Designing a minibinder against a Clostridium DUF1934 protein

The site on this DUF1934 domain-containing protein from Clostridium poses a problem of mixed chemistry. Its strands present aliphatic and aromatic side chains, while the surrounding loops offer charges and exposed backbone. A binder has to cover the greasy parts without stranding polar groups that would otherwise bond to water.

The target sequence: MLKEVLITVKSTQDNDEKNSIEVISVGKFAKMEGLYRVVYEETEISGMEGTTTHFKIYPDEKRMILLRMGSTDARMEFENRKKHVCLYDTPYGVLEIAITTNDLKIDINDDGGKIRIDYEMSVSGQKPIRTILSIDIRPQ

The starting design, a 66-residue minibinder that meets the target with strands and loops: MIRKVKVKDPDGKEWEVEFESDTSSPPYSRQVVKKGKYLFVFLQQGRALRLLNFDVETKEVTELDL

In silico complex, binder last:
């Protein structure tokens, strides 16, 4: 059953509040077998107008998948205390993209809740950029 | 609309990179990887992370899906 929710997403890079971005969106929240799903349309404010964003949240597996489809496309997988490495083969060269999830806290029930992700991203062995991502899902 | 972003490559050289954008969110270069004449620019725009390939010789820009 889809519920209308407010989704607040705050990201902070390198633990520096001056590099903090917070966006509030209206979307849908659903409980499915073994997971929770959030869906919302991005707006011009987020920089991704024309993109549909999905969160797939697996509390028992301590795992979350972020999908973006539309004007931007992306797939990011967060798994508590795990590193995911992808070789991105392009006509211009090969990039190694590594996402290390330092901590993933999921506090979600049938009415919403909170997710906090502490992760690092590095590209081709360069210095990682650490991001703290906070997601708040509330009934509307 | 054509937007511009200043990009500093790993050698310290600055470039002005033009790209298509449908949003007014300010762009900034988050990370740059150099492969020969190509710069892979990880561009932050609001909450969006975009990947641009910039050819320093021709100045052509191609957006890549992440």
């Amino acid at each position: 059953m889809l519920k209308e929710v407010l989704i607040t997403v705050k990201s902070t890079q390198d633990n520096d509040e001056k590099n903090s971005i917070e966006v509030i969106s209206v979307g849908k929240f659903a409980k499915m077998e073994g997971l929770y799903r959030v869906v919302y349309e991005e707006t011009e404010i987020s920089g991704m107008e024309g993109t549909t964003t999905h969160f797939k949240i697996y509390p028992d597996e301590k795992r979350m998948i972020l999908l973006r489809m539309g004007s931007t496309d992306a797939r990011m997988e967060f798994e508590n205390r795990k590193k995911h490495v992808c070789l991105y083969d392009t006509p211009y060269g090969v990039l190694e993209i590594a996402i290390t999830t330092n901590d993933l806290k999921i506090d979600i029930n049938d009415d919403g809740g909170k997710i906090r992700i502490d992760y690092e991203m590095s590209v081709s062995g360069q210095k990682p950029i650490r991001t703290i991502l906070s997601i708040d899902i509330r009934p509307q | 609309m054509i937007r511009k972003v200043k990009v500093k490559d790993p050698d310290g050289k600055e470039w002005e990179v033009e790209f298509e954008s449908d949003t007014s969110s300010p762009p900034y270069s988050r990370q740059v990887v150099k492969k020969g004449k190509y710069l892979f620019v990880f561009l932050q725009q609001g909450r969006a992370l975009r990947l641009l390939n910039f050819d320093v010789e021709t100045k052509e820009v191609t957006e890549l899906d992440l």

Each design below adds mutations to the running best, which is initially this starting sequence. All structures and effects on binding are computed from models of the interface, not measured.

1. F40R+L64N is predicted to leave the binder's hold on the target much looser than the starting design's. Originally, binder Phe40 lies against target Thr90, Tyr92, Gly93 and Leu95, and binder Leu64 against Tyr88, Thr90 and Tyr92. The variant has no reliable docked structure. Putting polar groups on this largely hydrophobic patch probably costs both packing and hydration, though the two mutations cannot be judged separately.

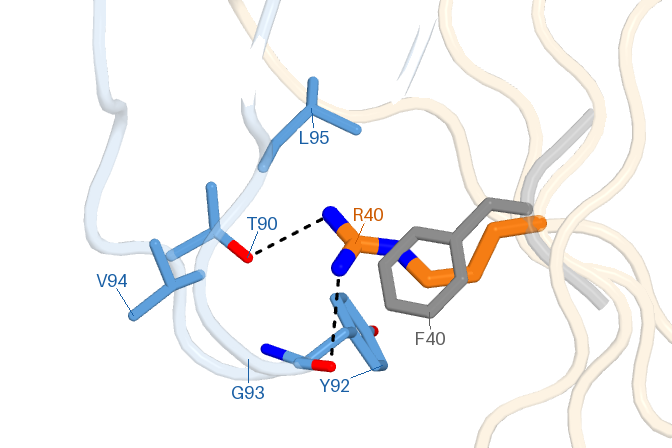
F40R near target Thr90, Tyr92, Gly93 and Leu95, with the old side chain gray, the new one orange and target residues blue. Here and below, any dashes link polar atoms that lie close in one sampled model; a bond that most other predictions lack is treated as absent in the text.

2. A48L versus the running best: weaker predicted binding. Binder Ala48 touches target Met48 and pairs its backbone with that of target Ser46. With leucine, the model cannot place the binder confidently. A larger side chain may not fit where the two backbones run so close.

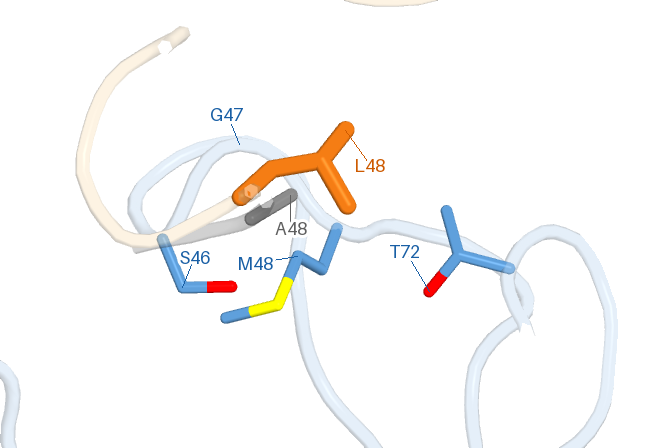
A48L beside target Ser46, Gly47 and Met48.

3. With R30L, the binder is expected to bind the target more loosely. Its Arg30 rests on target Gln13 and Ile129 and hydrogen bonds to Thr131. Leucine could supply hydrophobic contact but not the polar tip, which may explain why no convincing pose emerges.

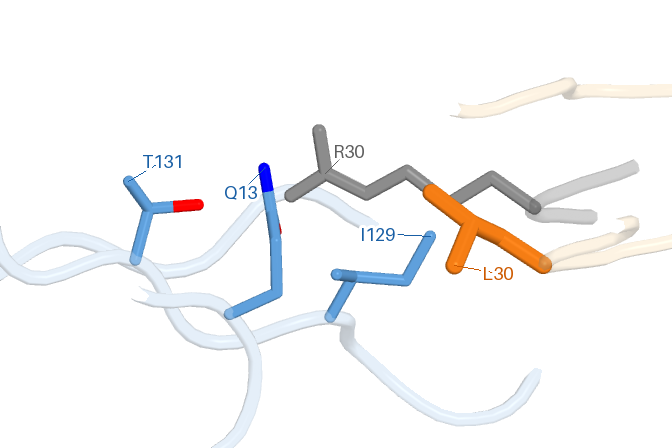
R30L near target Gln13, Ile129 and Thr131.

4. The S25A+Q31N pair compromises predicted affinity. Binder Ser25 hydrogen bonds to the backbone of target Glu44, while binder Gln31 bonds to the backbone of Lys127 and leans on Ile129. Alanine has no hydroxyl and asparagine has a shorter reach, so either could be responsible, and the variant's placement is too uncertain to tell.

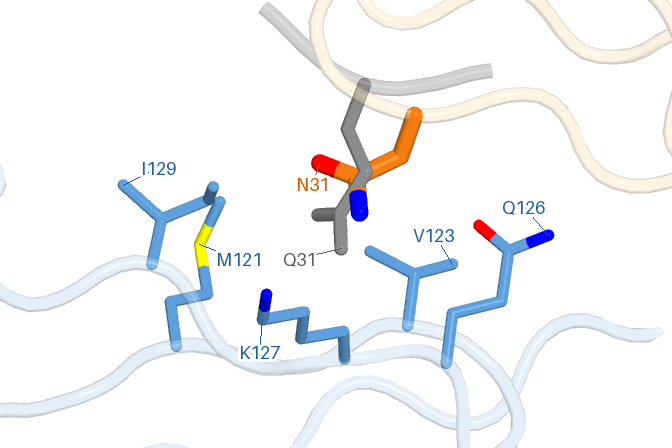
Q31N near target Val123, Gln126, Lys127 and Ile129.

5. For the S25D variant, we'd expect binding to be weaker than the running best's. Aspartate cannot donate a hydrogen bond as the binder's serine can, and it would bring negative charge toward target Glu44. That is only an inference, since the modelled complex is unreliable.

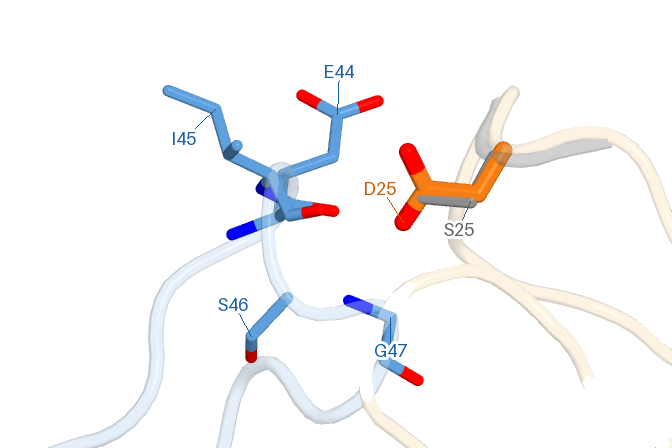
S25D, laid onto the earlier design's pose, beside target Glu44, Ile45 and Ser46.

6. R30W leaves the modelled hold on the target looser. Tryptophan offers plenty of surface for target Gln13 and Ile129, yet it gives no trustworthy pose. Like leucine, it lacks arginine's charge and long, flexible reach, so this binder position seems to need more than hydrophobic bulk.

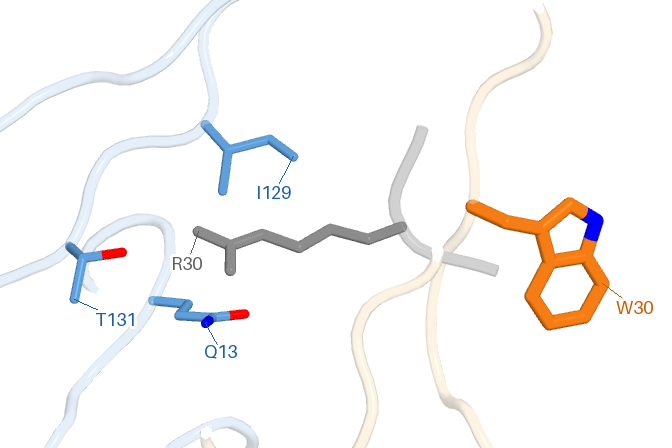
R30W near target Gln13, Ile129 and Thr131.

7. K35E+F42L versus the running best: about equivalent in predicted binding. Binder Lys35 bonds to the backbone of target Val94, whereas Glu35 bonds to Thr90 instead. Binder Leu42 keeps the phenylalanine's contact with target Val123 but loses Leu95. Elsewhere, binder Thr23 and Ser24 give up hydrogen bonds to target Glu44 and binder Arg30 gains one to Gln13. The exchanges appear to balance, and the starting design stays in place.

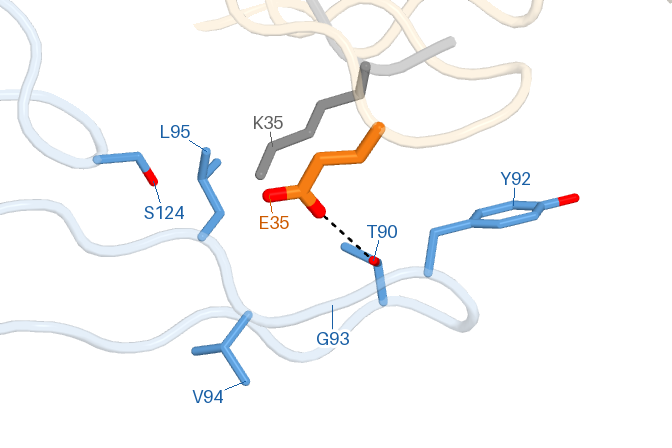
K35E near target Thr90, Tyr92 and Val94.

8. With E20P+R47G, the binder is predicted to bind more tightly. Binder position 20 has no steady target contact before or after. Binder Arg47 has many: packing on target Val9, Ile21 and Met48, a salt bridge to Glu42, and hydrogen bonds to Tyr40 and the Ser46 backbone. However, it also sits near the like charge of target Arg68. In the variant the pose shifts, and Gly47 pairs backbones with target Ser20. Binder Ser24 lets go of Glu44, but Arg30 gains a salt bridge to Asp14, Gln44 meets Gln13, and Leu49 meets Ile129. Shedding a bulky, partly repelled side chain may allow better seating, although the proline could also contribute. This becomes the running best.

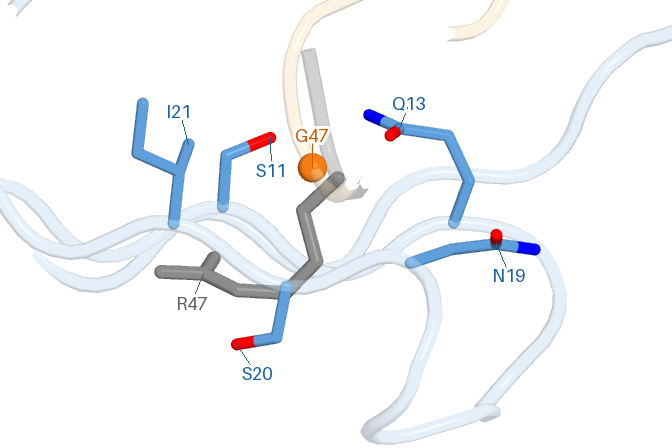
R47G, with the old binder laid onto the new pose, near target Gln13, Asn19, Ser20 and Ile21.

9. The R30K+A48T pair severely compromises predicted affinity. In the shifted pose, binder Arg30 pairs with target Asp14 and lies on Ile129, while binder Ala48 only grazes Gln13 and Ile21. The variant cannot be docked with confidence. Lysine preserves the charge, so suspicion falls on the branched threonine, but this design cannot separate them.

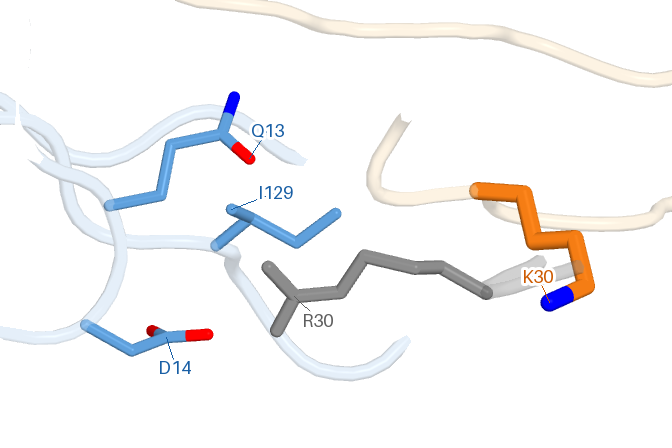
R30K near target Gln13, Asp14 and Ile129.

10. For the Q31V+Q44F variant, we'd expect binding to be far weaker than the running best's. Binder Gln31 lies against target Gln126 and Ile129 and bonds to the Lys127 backbone. Binder Gln44 bonds to target Gln13 and touches Asn19. Neither replacement side chain can hydrogen bond, and no dependable pose remains, perhaps because both change shape and polarity in polar surroundings.

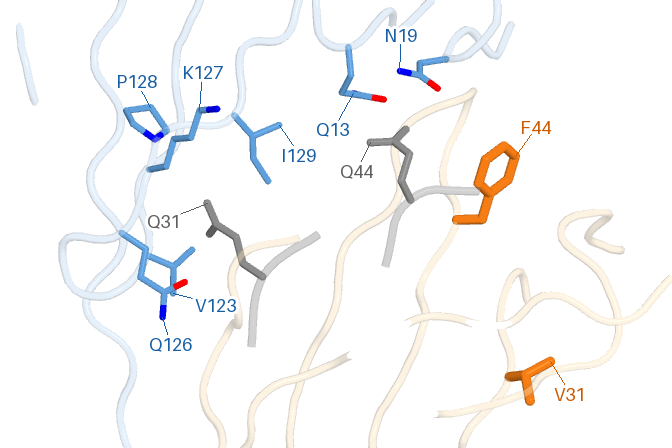
Q31V+Q44F, laid onto the earlier design's pose, near target Gln13, Asn19, Gln126, Lys127 and Ile129.

11. D65P leaves the predicted hold on the target much tighter. Binder Asp65 hydrogen bonds to target Thr51 and the Gly70 backbone. Proline gives these up, settles against Thr72 and keeps the backbone hydrogen bond to Tyr88. Binder Leu64 slips off Tyr88, but binder Gln31 now packs against Val123 and bonds to the backbones of Met121 and Val123. Proline plausibly stiffens the binder's tail and avoids the cost of stripping water from a carboxylate. The design takes over as the running best.

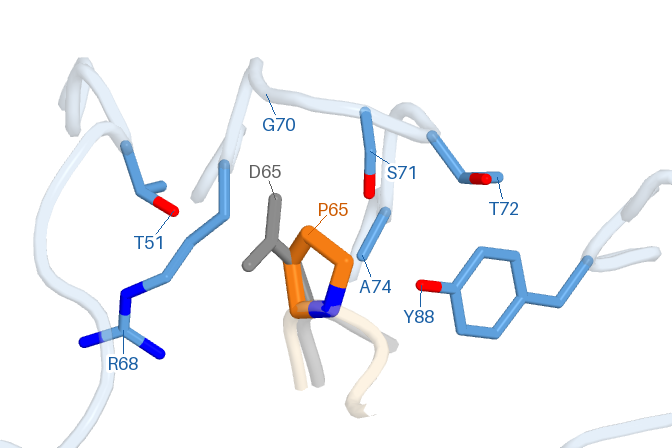
D65P near target Thr51, Gly70, Thr72 and Tyr88.

12. Q44A+L66T versus the running best: weaker predicted binding. Binder Ala44 only brushes target Gln13, losing the glutamine's hydrogen bond there and its contact with Asn19. Binder Thr66 keeps the backbone bond to target Arg68 but not the leucine's packing on Met121. Binder Leu49 picks up Met121 and Gly47 bonds to Ser11, apparently too little to make up for two shortened side chains.

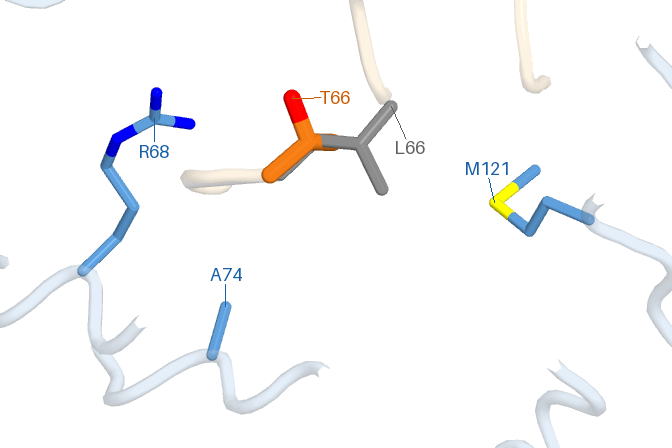
L66T near target Arg68, Ala74 and Met121.

13. With Y28D, the binder is expected to bind about as well as the running best. Its Tyr28 barely reaches target Asn19, and aspartate makes no lasting contact, so there seems little to lose. Binder Gln44 drops its hydrogen bond to Gln13, while Gly47 bonds to Ser11 and Gln13 and Phe42 reaches Ile97. The mutation is not kept.

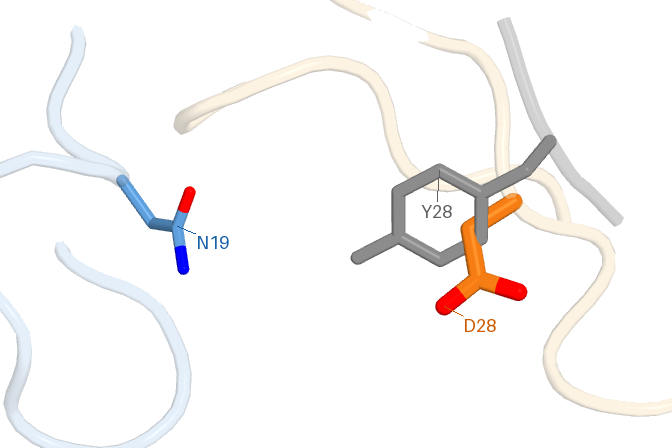
Y28D near target Asn19.

14. The R30K mutation, on its own, spares predicted affinity. Lysine reproduces the binder arginine's salt bridge to target Asp14 and its packing on Ile129, although binder Gln31 loses its contacts with Met121 and Val123. A long, positive side chain seems to be what matters. This points further toward A48T as the problem in design 9, with the caveat that the background now includes Pro65. Arg30 stays.

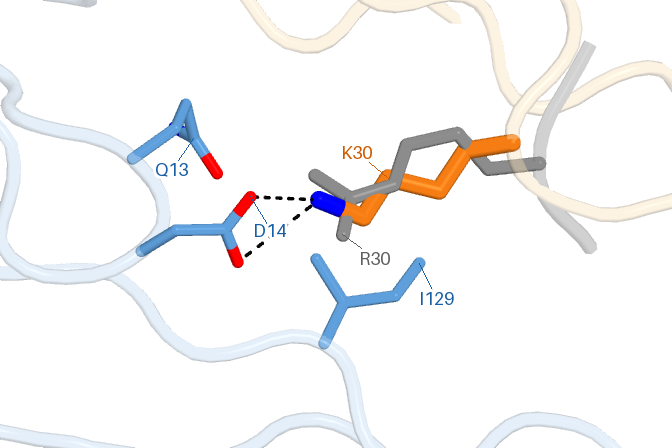
R30K beside target Asp14 and Ile129.

15. For the Y28E+N53V variant, we'd expect binding to be stronger than the running best's. Binder Glu28 has no steady contact, and binder Val53 lies against target Tyr92, as the asparagine did. Binder Gly47 gains a backbone bond to Gln13, while Phe40 loses Thr90 and Gln44 loses Asn19 and its Gln13 hydrogen bond. The contacts alone don't explain the gain. Valine favors strands and suits an aromatic neighbor, making it the likelier cause given the neutral Y28D, but it is never tested alone. Both mutations carry forward.

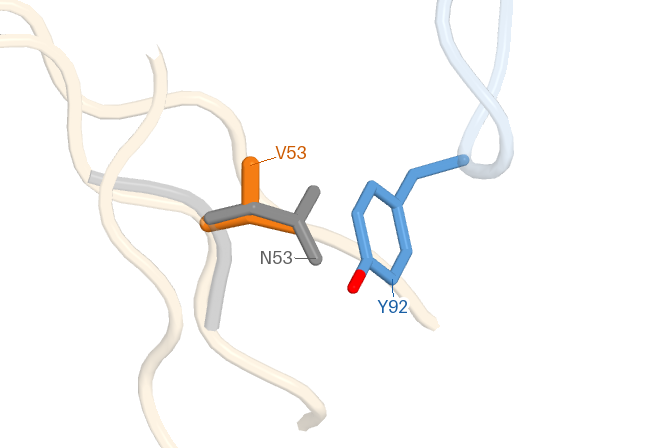
N53V against target Tyr92.

16. E63Q leaves the modelled hold on the target essentially as it was. Binder Glu63 only skims target Gly47 and Ser71. Glutamine adds a hydrogen bond to the Gly47 backbone, and binder Pro65 now touches Arg68. Such a peripheral bond may merely replace one to water, and the running best is unchanged.

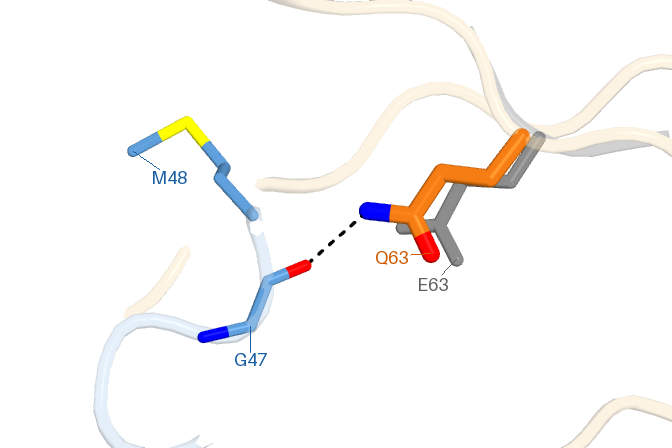
E63Q near target Gly47 and Met48.

17. V56T versus the running best: equivalent predicted binding. Neither valine nor the similarly shaped threonine makes steady contact with the target from this binder loop, so the added hydroxyl presumably has little to affect. Val56 remains.

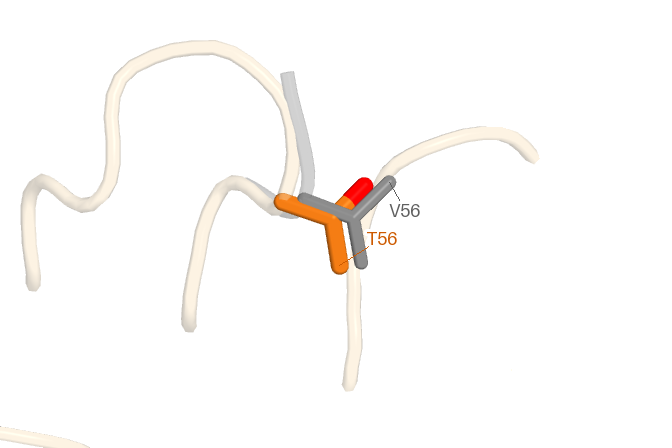
V56T, with no target residue close enough to be drawn.

The best design overall is design 15, carrying E20P+Y28E+R47G+N53V+D65P. Its interface is modelled with confidence, and it is predicted to bind far better than the starting design.

The final sequence: MIRKVKVKDPDGKEWEVEFPSDTSSPPESRQVVKKGKYLFVFLQQGGALRLLVFDVETKEVTELPL

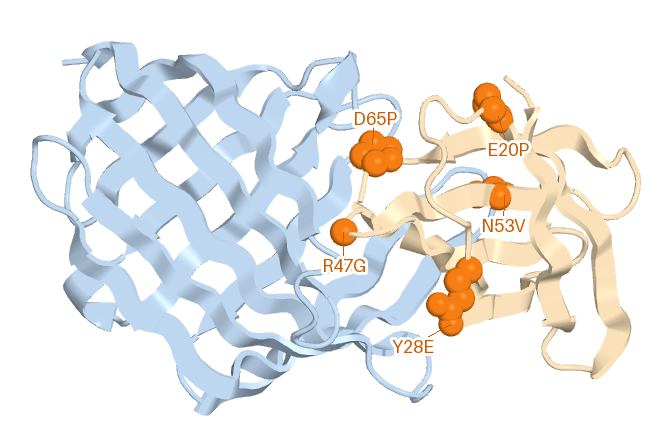
The whole final complex, with the target pale blue, the binder pale orange and the side chains that differ from the start as orange spheres.

What does this target want? The predictions favor a hydrophobic face over target Tyr88, Tyr92, Leu95, Met121 and Val123, supplied by binder Val33, Tyr38, Phe40, Phe42, Leu51, Val53, Leu64 and Leu66. Around it, they favor a long, positive side chain at binder position 30 for target Asp14 and Ile129, and glutamine at 31 to reach the target's backbone. Proline at binder position 65 brings the clearest single gain. Glycine at 47, introduced together with Pro20, accompanies a better predicted pose, and alanine at 48 fares better than the larger residues tried.

The models argue against polar replacements at binder positions 40 and 64 together, hydrophobic ones at 30, and aspartate at 25 in the starting pose. They also disfavor shrinking 44 and 66 together, or making both 31 and 44 nonpolar. Binder positions 28, 56 and 63 tolerate the changes tried. Extra polar contacts are no guarantee of improvement here: both Arg47 and Asp65 make them, and both are replaced in designs predicted to bind better.